Substitutions in a nanobody against a bacterial DUF427 domain-containing protein

Target sequence: MGPSTDGHALSRFNVPPGRNGEHPMTYTKEAIKAVTFVRDAIHSPQDVRHFMDIGRPAYTVTATINGKEIARSNRALKVKEVGRGVYDPVLYFVREDVDMSALEATDKTTHCPLKGDTTYFDLNLDGSQQQDAAWSYTQTIDDAGVLKDLIAFDNTCVQIVEHTAS

Starting nanobody sequence: QVQLVESGGGLVQAGDSLRLSCAASGLTFSNYPMGWFRQAPGREREFVASISSSGSYTYGTDSVKGRFAISRDNAKNTMYLQMNSLKPEDTAVYYCAAMLRRPADVYYVYWGQGTQVTVSS

Folding the sequences together gives this model.
């Protein structure tokens, strides 16, 4: 799967010039050829080697915990990110597709230079309490705006399924 | 107790190939994205390549792209690094590492002890 384009010249969803700024003070053309920019991806303004591709699953995605469906969406976004390595993809759900009554916002916040500031949620459902089981980027960097307020889940306690065509 | 054990290093000539293995125990291996790092004497440890928990997605730094291929066999709890067209600048201790998957808070939590790769000209 190839990376997506940058914010203004390239498709956001669907759809390096070499390194700059973060390099040693001097370097050769071969060093510039190192993967420092991926043409169709959104790059962190702090480090072009930190980047993501935002796409859409082909089919409906569900999230369940203890056999209970807490989200179902045909419009989720799938984020493939490289930072300190390749991360497993994360599905982001619009809030209207999530049972938000199962989520309780906490005061935990974190910052991602590629995406922005997060808030976290505990998942409380039928005697099951999972701390920090969901998060949302509530203040995003400009290029990550499509993720704003979407909900992602910790897949160690929430089962995420990308369904195939029936 | 989690253990990651690298093997397959050695002394080779420029242009040769080597395959490194990382055997994992004490964890549910298929739940962890994994990576290879290397450290040459006097230099900081640097990222080489990584692979998602399923093996479906890989990423390698440009200096090794096209020459090194990362793979995994989740049934054998083992990750591999196939290193082709080796160059003297690939000389380093190679480490495997397991990533804790918290997409908003990601870091490598388990590390092997390393295996030496030396490429002579």
């Amino acid at each position: 799967m190839g990376p997506s384009t940058d914010g203004h010249a390239l498709s956001r969803f669907n759809v390096p010039p070499g390194r700059n700024g973060e390099h040693p003070m001097t370097y050769t053309k071969e060093a510039i050829k190192a993967v420092t920019f991926v043409r169709d991806a959104i790059h962190s303004p702090q480090d072009v080697r930190h980047f993501m591709d935002i796409g859409r699953p082909a089919y409906t995605v569900t999230a369940t915990i203890n056999g209970k469906e807490i989200a179902r969406s045909n419009r989720a976004l799938k984020v493939k990110e490289v930072g300190r390595g390749v991360y497993d993809p994360v599905l982001y759900f619009v809030r209207e597709d999530v049972d938000m009554s199962a989520l309780e916002a906490t005061d935990k916040t974190t910052h991602c230079p590629l995406k922005g500031d997060t808030t976290y949620f505990d998942l409380n459902l039928d005697g099951s309490q999972q701390q920090d089981a969901a998060w949302s980027y509530t203040q995003t960097i400009d290029d990550a705006g499509v993720l704003k307020d979407l909900i992602a889940f910790d897949n160690t306690c929430v089962q995420i399924v990308e369904h195939t065509a029936s | 107790q989690v253990q990651l054990v690298e093997s397959g290093g050695g002394l080779v000539q420029a242009g040769d190939s080597l395959r490194l293995s990382c055997a994992a125990s004490g964890l549910t291996f298929s739940n962890y994205p994994m990576g290879w790092f290397r450290q040459a004497p006097g230099r900081e440890r640097e990222f080489v390549a990584s692979i998602s928990s399923s093996g479906s997605y890989t990423y390698g730094t440009d200096s090794v792209k096209g020459r090194f291929a990362i793979s995994r066999d989740n049934a054998k709890n083992t990750m591999y690094l196939q290193m082709n067209s080796l160059k003297p600048e690939d000389t380093a201790v190679y480490y495997c590492a397991a990533m804790l998957r918290r997409p908003a808070d990601v870091y490598y939590v388990y590390w092997g002890q390393g295996t030496q790769v030396t490429v002579s000209s």

The site centres on a target loop made of R84, G85, V86, Y87, D88 and P89, where exposed backbone and hydrophobic side chains lie between two opposite charges. Nearby target strands supply K80, V82 and W135. Nothing here is measured in a lab: structures and outcomes are all computed predictions. Every substitution is in the binder, and each round is compared with the current lead, initially the starting nanobody.

1. What does R101Q+Y108F do in CDR3? R101 grazes target D88 and V90, while Y108 rests against target R84 and hydrogen-bonds to its backbone. The variant is predicted to bind more weakly. In a different pose, Q101 meets target Y87 and D88 and bonds to the D88 backbone, but F108 has no lasting contact. Losing the tyrosine hydroxyl may cost an anchor.

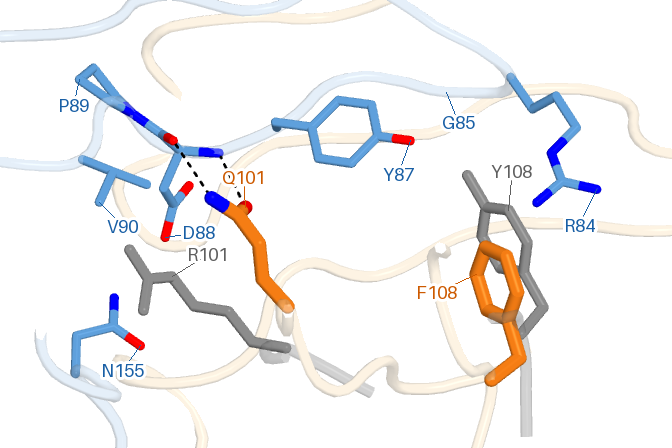
R101Q+Y108F near target R84, Y87 and D88, with old side chains gray, new ones orange and target residues blue. Throughout, dashed lines are the polar contacts of just the one model drawn; the discussion ignores those that don't recur across predictions.

2. How does P33H+S52V fare? P33 in CDR1 and S52 in CDR2 both brush target V86 and D88. The pair is strongly disfavored by the calculation. No reliable pose emerges; one or both larger side chains may crowd the target loop.

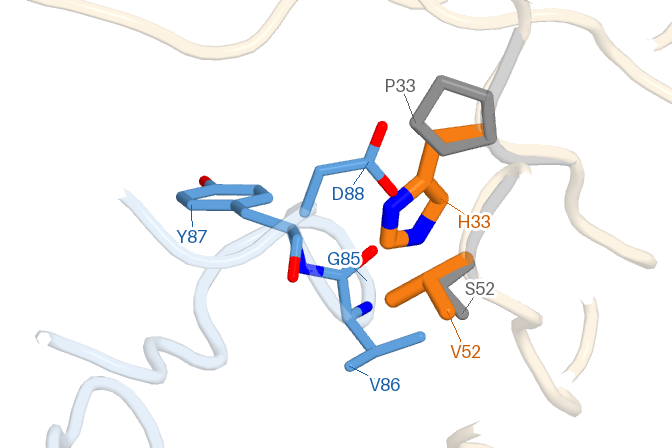
Overlay of P33H+S52V near target V86, Y87 and D88.

3. What follows from S50L+Y59G in CDR2? S50 sits against target G85 and hydrogen-bonds to the V86 backbone, while Y59 lies against target F51, V82 and V86. The result is a large predicted loss. The binder's placement becomes uncertain, plausibly because a hydrogen bond and an aromatic surface vanish together.

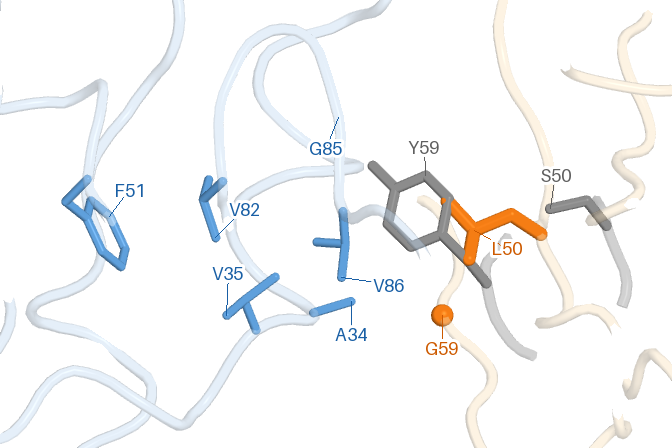
S50L+Y59G near target F51, V82, G85 and V86.

4. What happens with Y59W+A104H? Y59 covers the target's F51, V82 and V86 patch, and A104 in CDR3 touches target W135. This design is predicted to bind far more weakly. It has no dependable pose, and either bulkier side chain might be a poor fit.

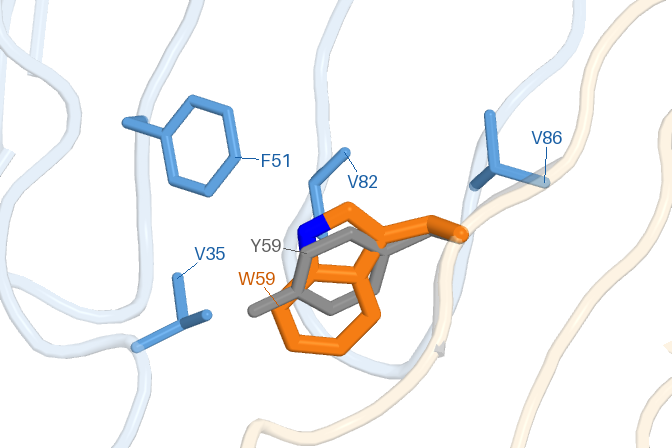
Overlay of Y59W near target F51, V82 and V86.

5. How does Y107E affect the complex? Y107, in CDR3, has no persistent contact with the target. The substitution is predicted to be deleterious. The pose shifts, but E107 finds no steady partner either, so the contacts do not explain the result.

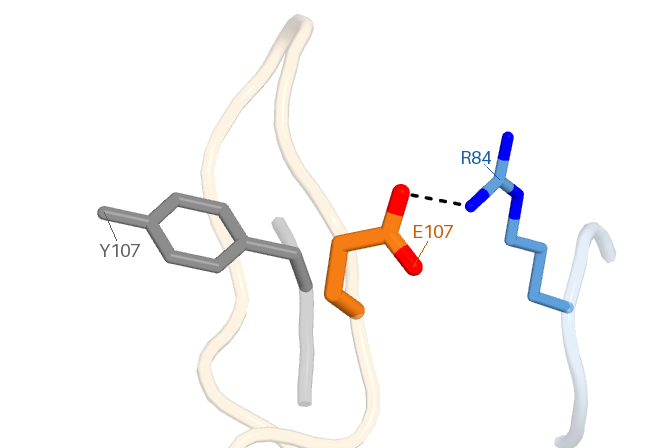
Y107E near target R84.

6. What comes of S50F+P103T? S50 lies on target G85 and bonds to the V86 backbone, and P103 in CDR3 leans on target W135. The pair is predicted to be neutral and is not kept. The binder sits differently, with F50 against target V86 and Y87, and T103 against target W135 and D154. New packing may offset the missing hydrogen bond.

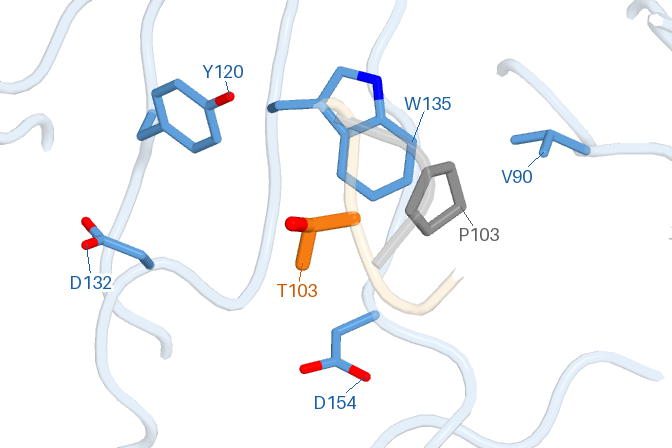
P103T near target W135 and D154.

7. What is the effect of M99K+V106I? Both original CDR3 residues nestle against target Y87. The calculation disfavors the pair. No trustworthy pose results; placing a charged lysine in a hydrophobic contact is one possible cause.

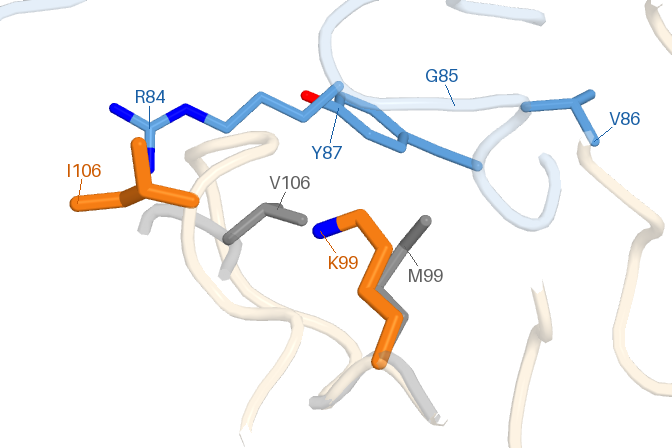
Overlay of M99K+V106I near target R84 and Y87.

8. And what of S56G+M99K+V106I? S56 in CDR2 has no regular target partner, while M99 and V106 touch target Y87. The trio is predicted to destabilize the complex. The pose is again unresolved, so any flexibility from glycine apparently fails to compensate for the other two changes.

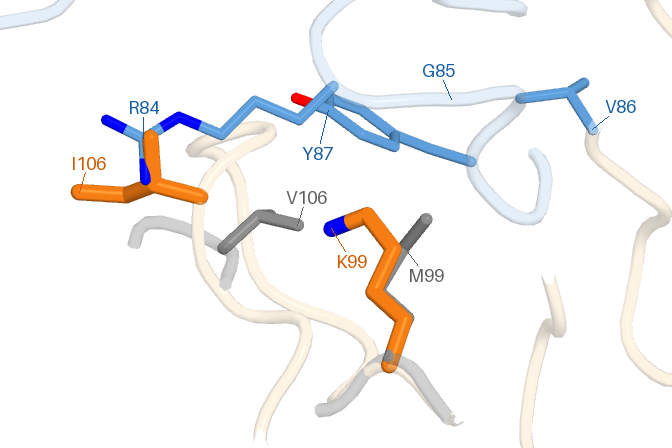
Overlay of M99K+V106I beside target R84 through Y87.

9. How does Y108R play out? Y108 lies against target R84 and bonds to its backbone. A large predicted loss follows. The binder cannot be placed with confidence; arginine removes the phenol group and may also repel target R84.

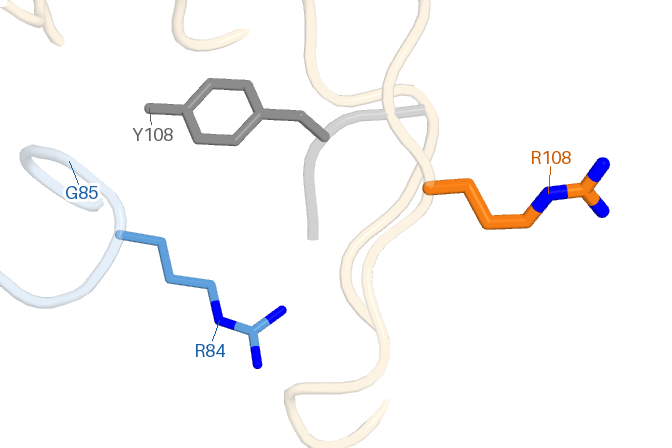
Overlay of Y108R near target R84 and G85.

10. What does S50Y+S52N bring to CDR2? S50 contacts target G85 and the V86 backbone, and S52 skims target V86 and D88. The pair is predicted to be strongly deleterious. No clear pose is found. Crowding is possible, although round 6 shows that a ring at binder position 50 can be accommodated in another pose.

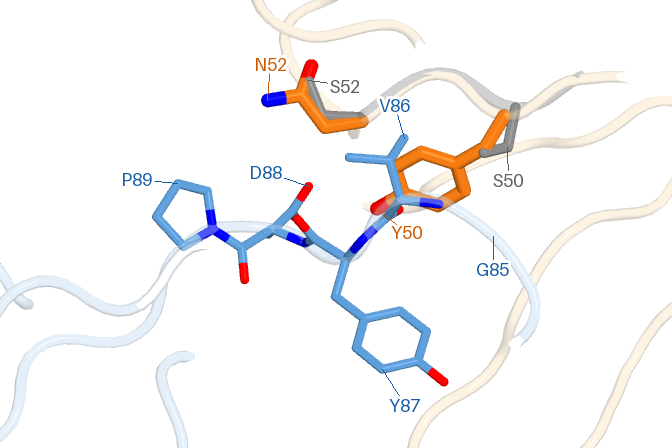
Overlay of S50Y+S52N near target G85, V86 and D88.

11. Where does Y108L leave the design? The tyrosine offers target R84 both a ring to lie against and a hydrogen bond. With leucine, binding is predicted to be weaker. The pose is uncertain, and taken with rounds 1 and 9, this suggests that hydrophobic bulk alone cannot replace tyrosine here.

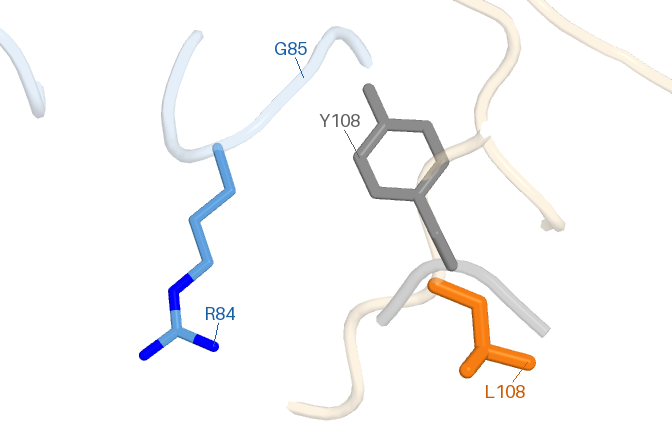
Y108L near target R84 and G85.

12. What results from P33I+V106I? P33 lightly touches target V86 and D88, and V106 rests on target Y87. The variant is predicted to bind more tightly and becomes the current lead. In a shifted pose, I33 meets target Y87, while I106 lies against target R84 and bonds to it through its own backbone. Binder N31 gains contact with target T156, and binder S52 with target V86 and Y87. Framework residue F47 leaves target G85, and binder M99 leaves target Y87. The isoleucines may fit the loop more closely, though neither can be credited alone.

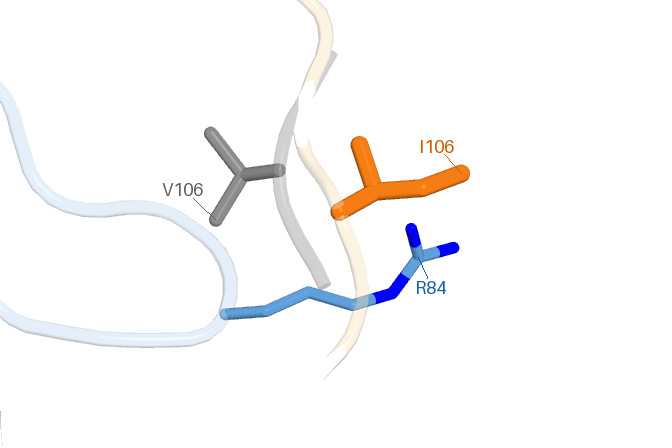
Overlay of V106I near target R84.

13. How does the current lead respond to S56G+R101A+Y107E? R101 now rests on target Y87, while S56 and Y107 lack steady partners. The combination is favored by the calculation, and all three substitutions are carried forward. The pose shifts, and E107 forms a salt bridge with target R84. G56 grazes target D88, and A101 has no lasting contact. Binder I33 adds target V86 and binder M99 reaches target R84, while binder P103 loses target Y120. Charge pairing plausibly helps, but Y107E alone is a predicted loss in round 5, so any benefit seems to depend on the surrounding substitutions.

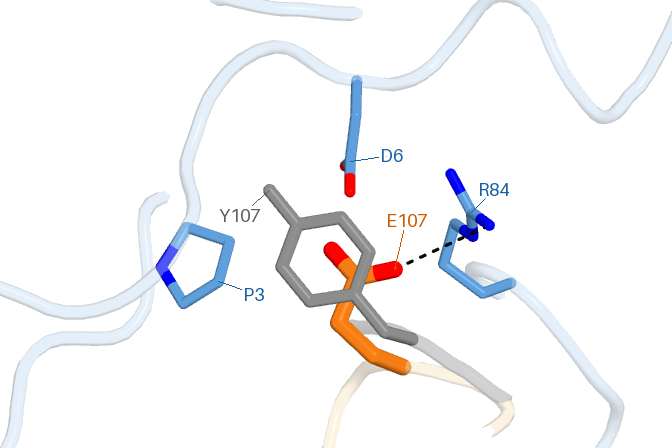
Overlay of Y107E near target P3, D6 and R84.

14. What happens under S50I+Y57R+R102E? S50 holds target G85 and the V86 backbone, Y57 in CDR2 lies on target P89, and R102 in CDR3 brushes target Y87, D132 and D154. The set is predicted to destabilize the complex greatly. Without a reliable pose, candidate causes include the lost serine hydrogen bond, the lost ring against proline, and a glutamate placed near two target aspartates.

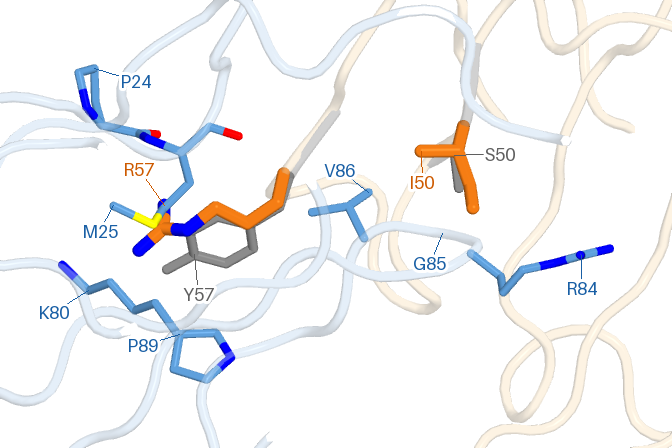
Overlay of S50I+Y57R near target K80, G85, V86 and P89.

15. How does S52Y+S53N turn out? S52 now fits against target V86, Y87 and D88, and both CDR2 serines hydrogen-bond to that aspartate. Predicted binding is far weaker. No convincing pose remains, perhaps because tyrosine is too large for this snug spot and the bonds to target D88 are disrupted.

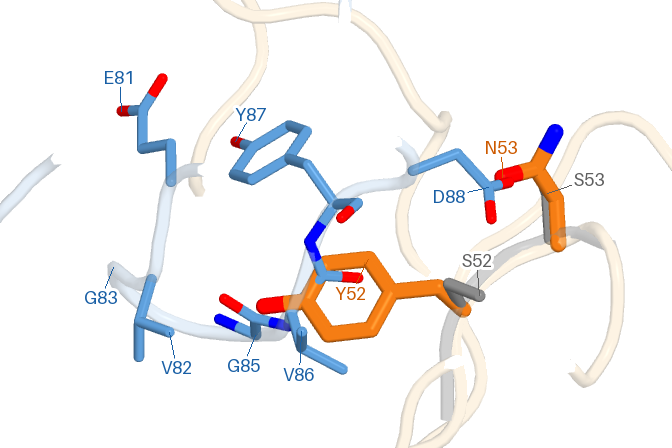
Overlay of S52Y+S53N near target V86, Y87 and D88.

16. What does T58Q+E107F do? T58 in CDR2 just reaches target V86, and E107 pairs with target R84. Predicted binding is essentially unchanged, so the current lead stays. The pose shifts, with Q58 grazing target V86 and F107 grazing target G2 and R84. The salt bridge therefore appears dispensable, unless the glutamine or the shift makes up for it.

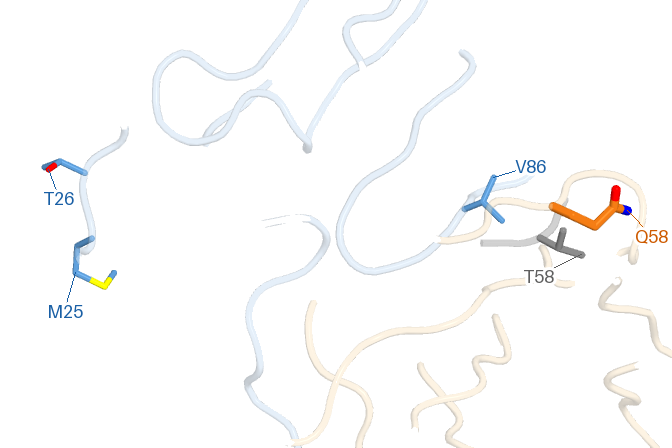
T58Q near target M25, T26 and V86.

17. What follows from S53P? S53 hydrogen-bonds to target D88 through both its backbone and its side chain. The substitution is a predicted gain and is kept. P53 only brushes target V86 and D88, but in the shifted pose binder S52 and S54 bond to that aspartate, and binder A101 gains contact with target Y87. Proline cannot donate either original bond, so it may instead help by stiffening CDR2 in a suitable shape.

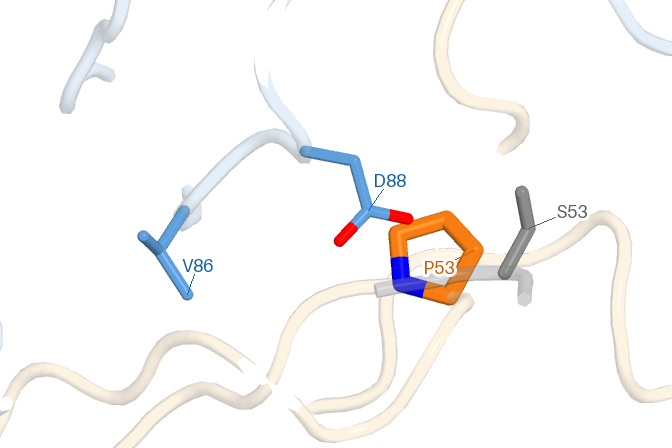
S53P near target V86 and D88.

The best design overall carries P33I+S53P+S56G+R101A+V106I+Y107E and is predicted to bind far more tightly than the start, with a confidently modelled interface.

Final sequence: QVQLVESGGGLVQAGDSLRLSCAASGLTFSNYIMGWFRQAPGREREFVASISPSGGYTYGTDSVKGRFAISRDNAKNTMYLQMNSLKPEDTAVYYCAAMLARPADIEYVYWGQGTQVTVSS

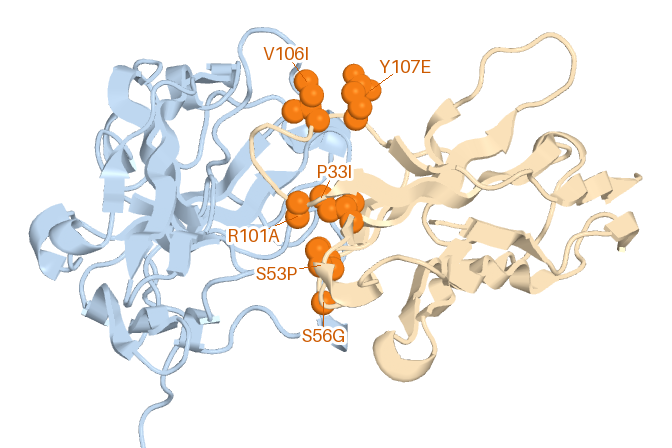
The final complex, with the target pale blue, the binder pale orange and side chains that differ from the start as orange spheres.

The predictions favor a binder that grips the target loop from R84 to P89. At target R84, they favor tyrosine at binder position 108, for packing and a hydrogen bond to the backbone, accompanied by M99 and an apparently replaceable salt bridge from E107. Along target G85 to Y87, the preferred design uses hydrophobic I33, compact A101 and the small hydroxyl side chain of S50. Binder serines 52 and 54, flanking a proline, supply hydrogen bonds to target D88.

Around the loop, binder Y57 covers target K80 and P89, and binder Y59 covers target F13 and V82. In CDR3, P103 meets target Y120 and W135, A104 meets target T110, and R102 pairs with target D154 despite lying near the like charge of target K108.

The calculations disfavor replacing binder Y108, above all with arginine. They also disfavor combinations that put lysine at binder position 99, enlarge S52, replace Y57 or Y59 or, in most cases, enlarge S50, although none of these changes is tested alone. Context matters throughout, since V106I and Y107E each appear in both predicted losses and predicted gains.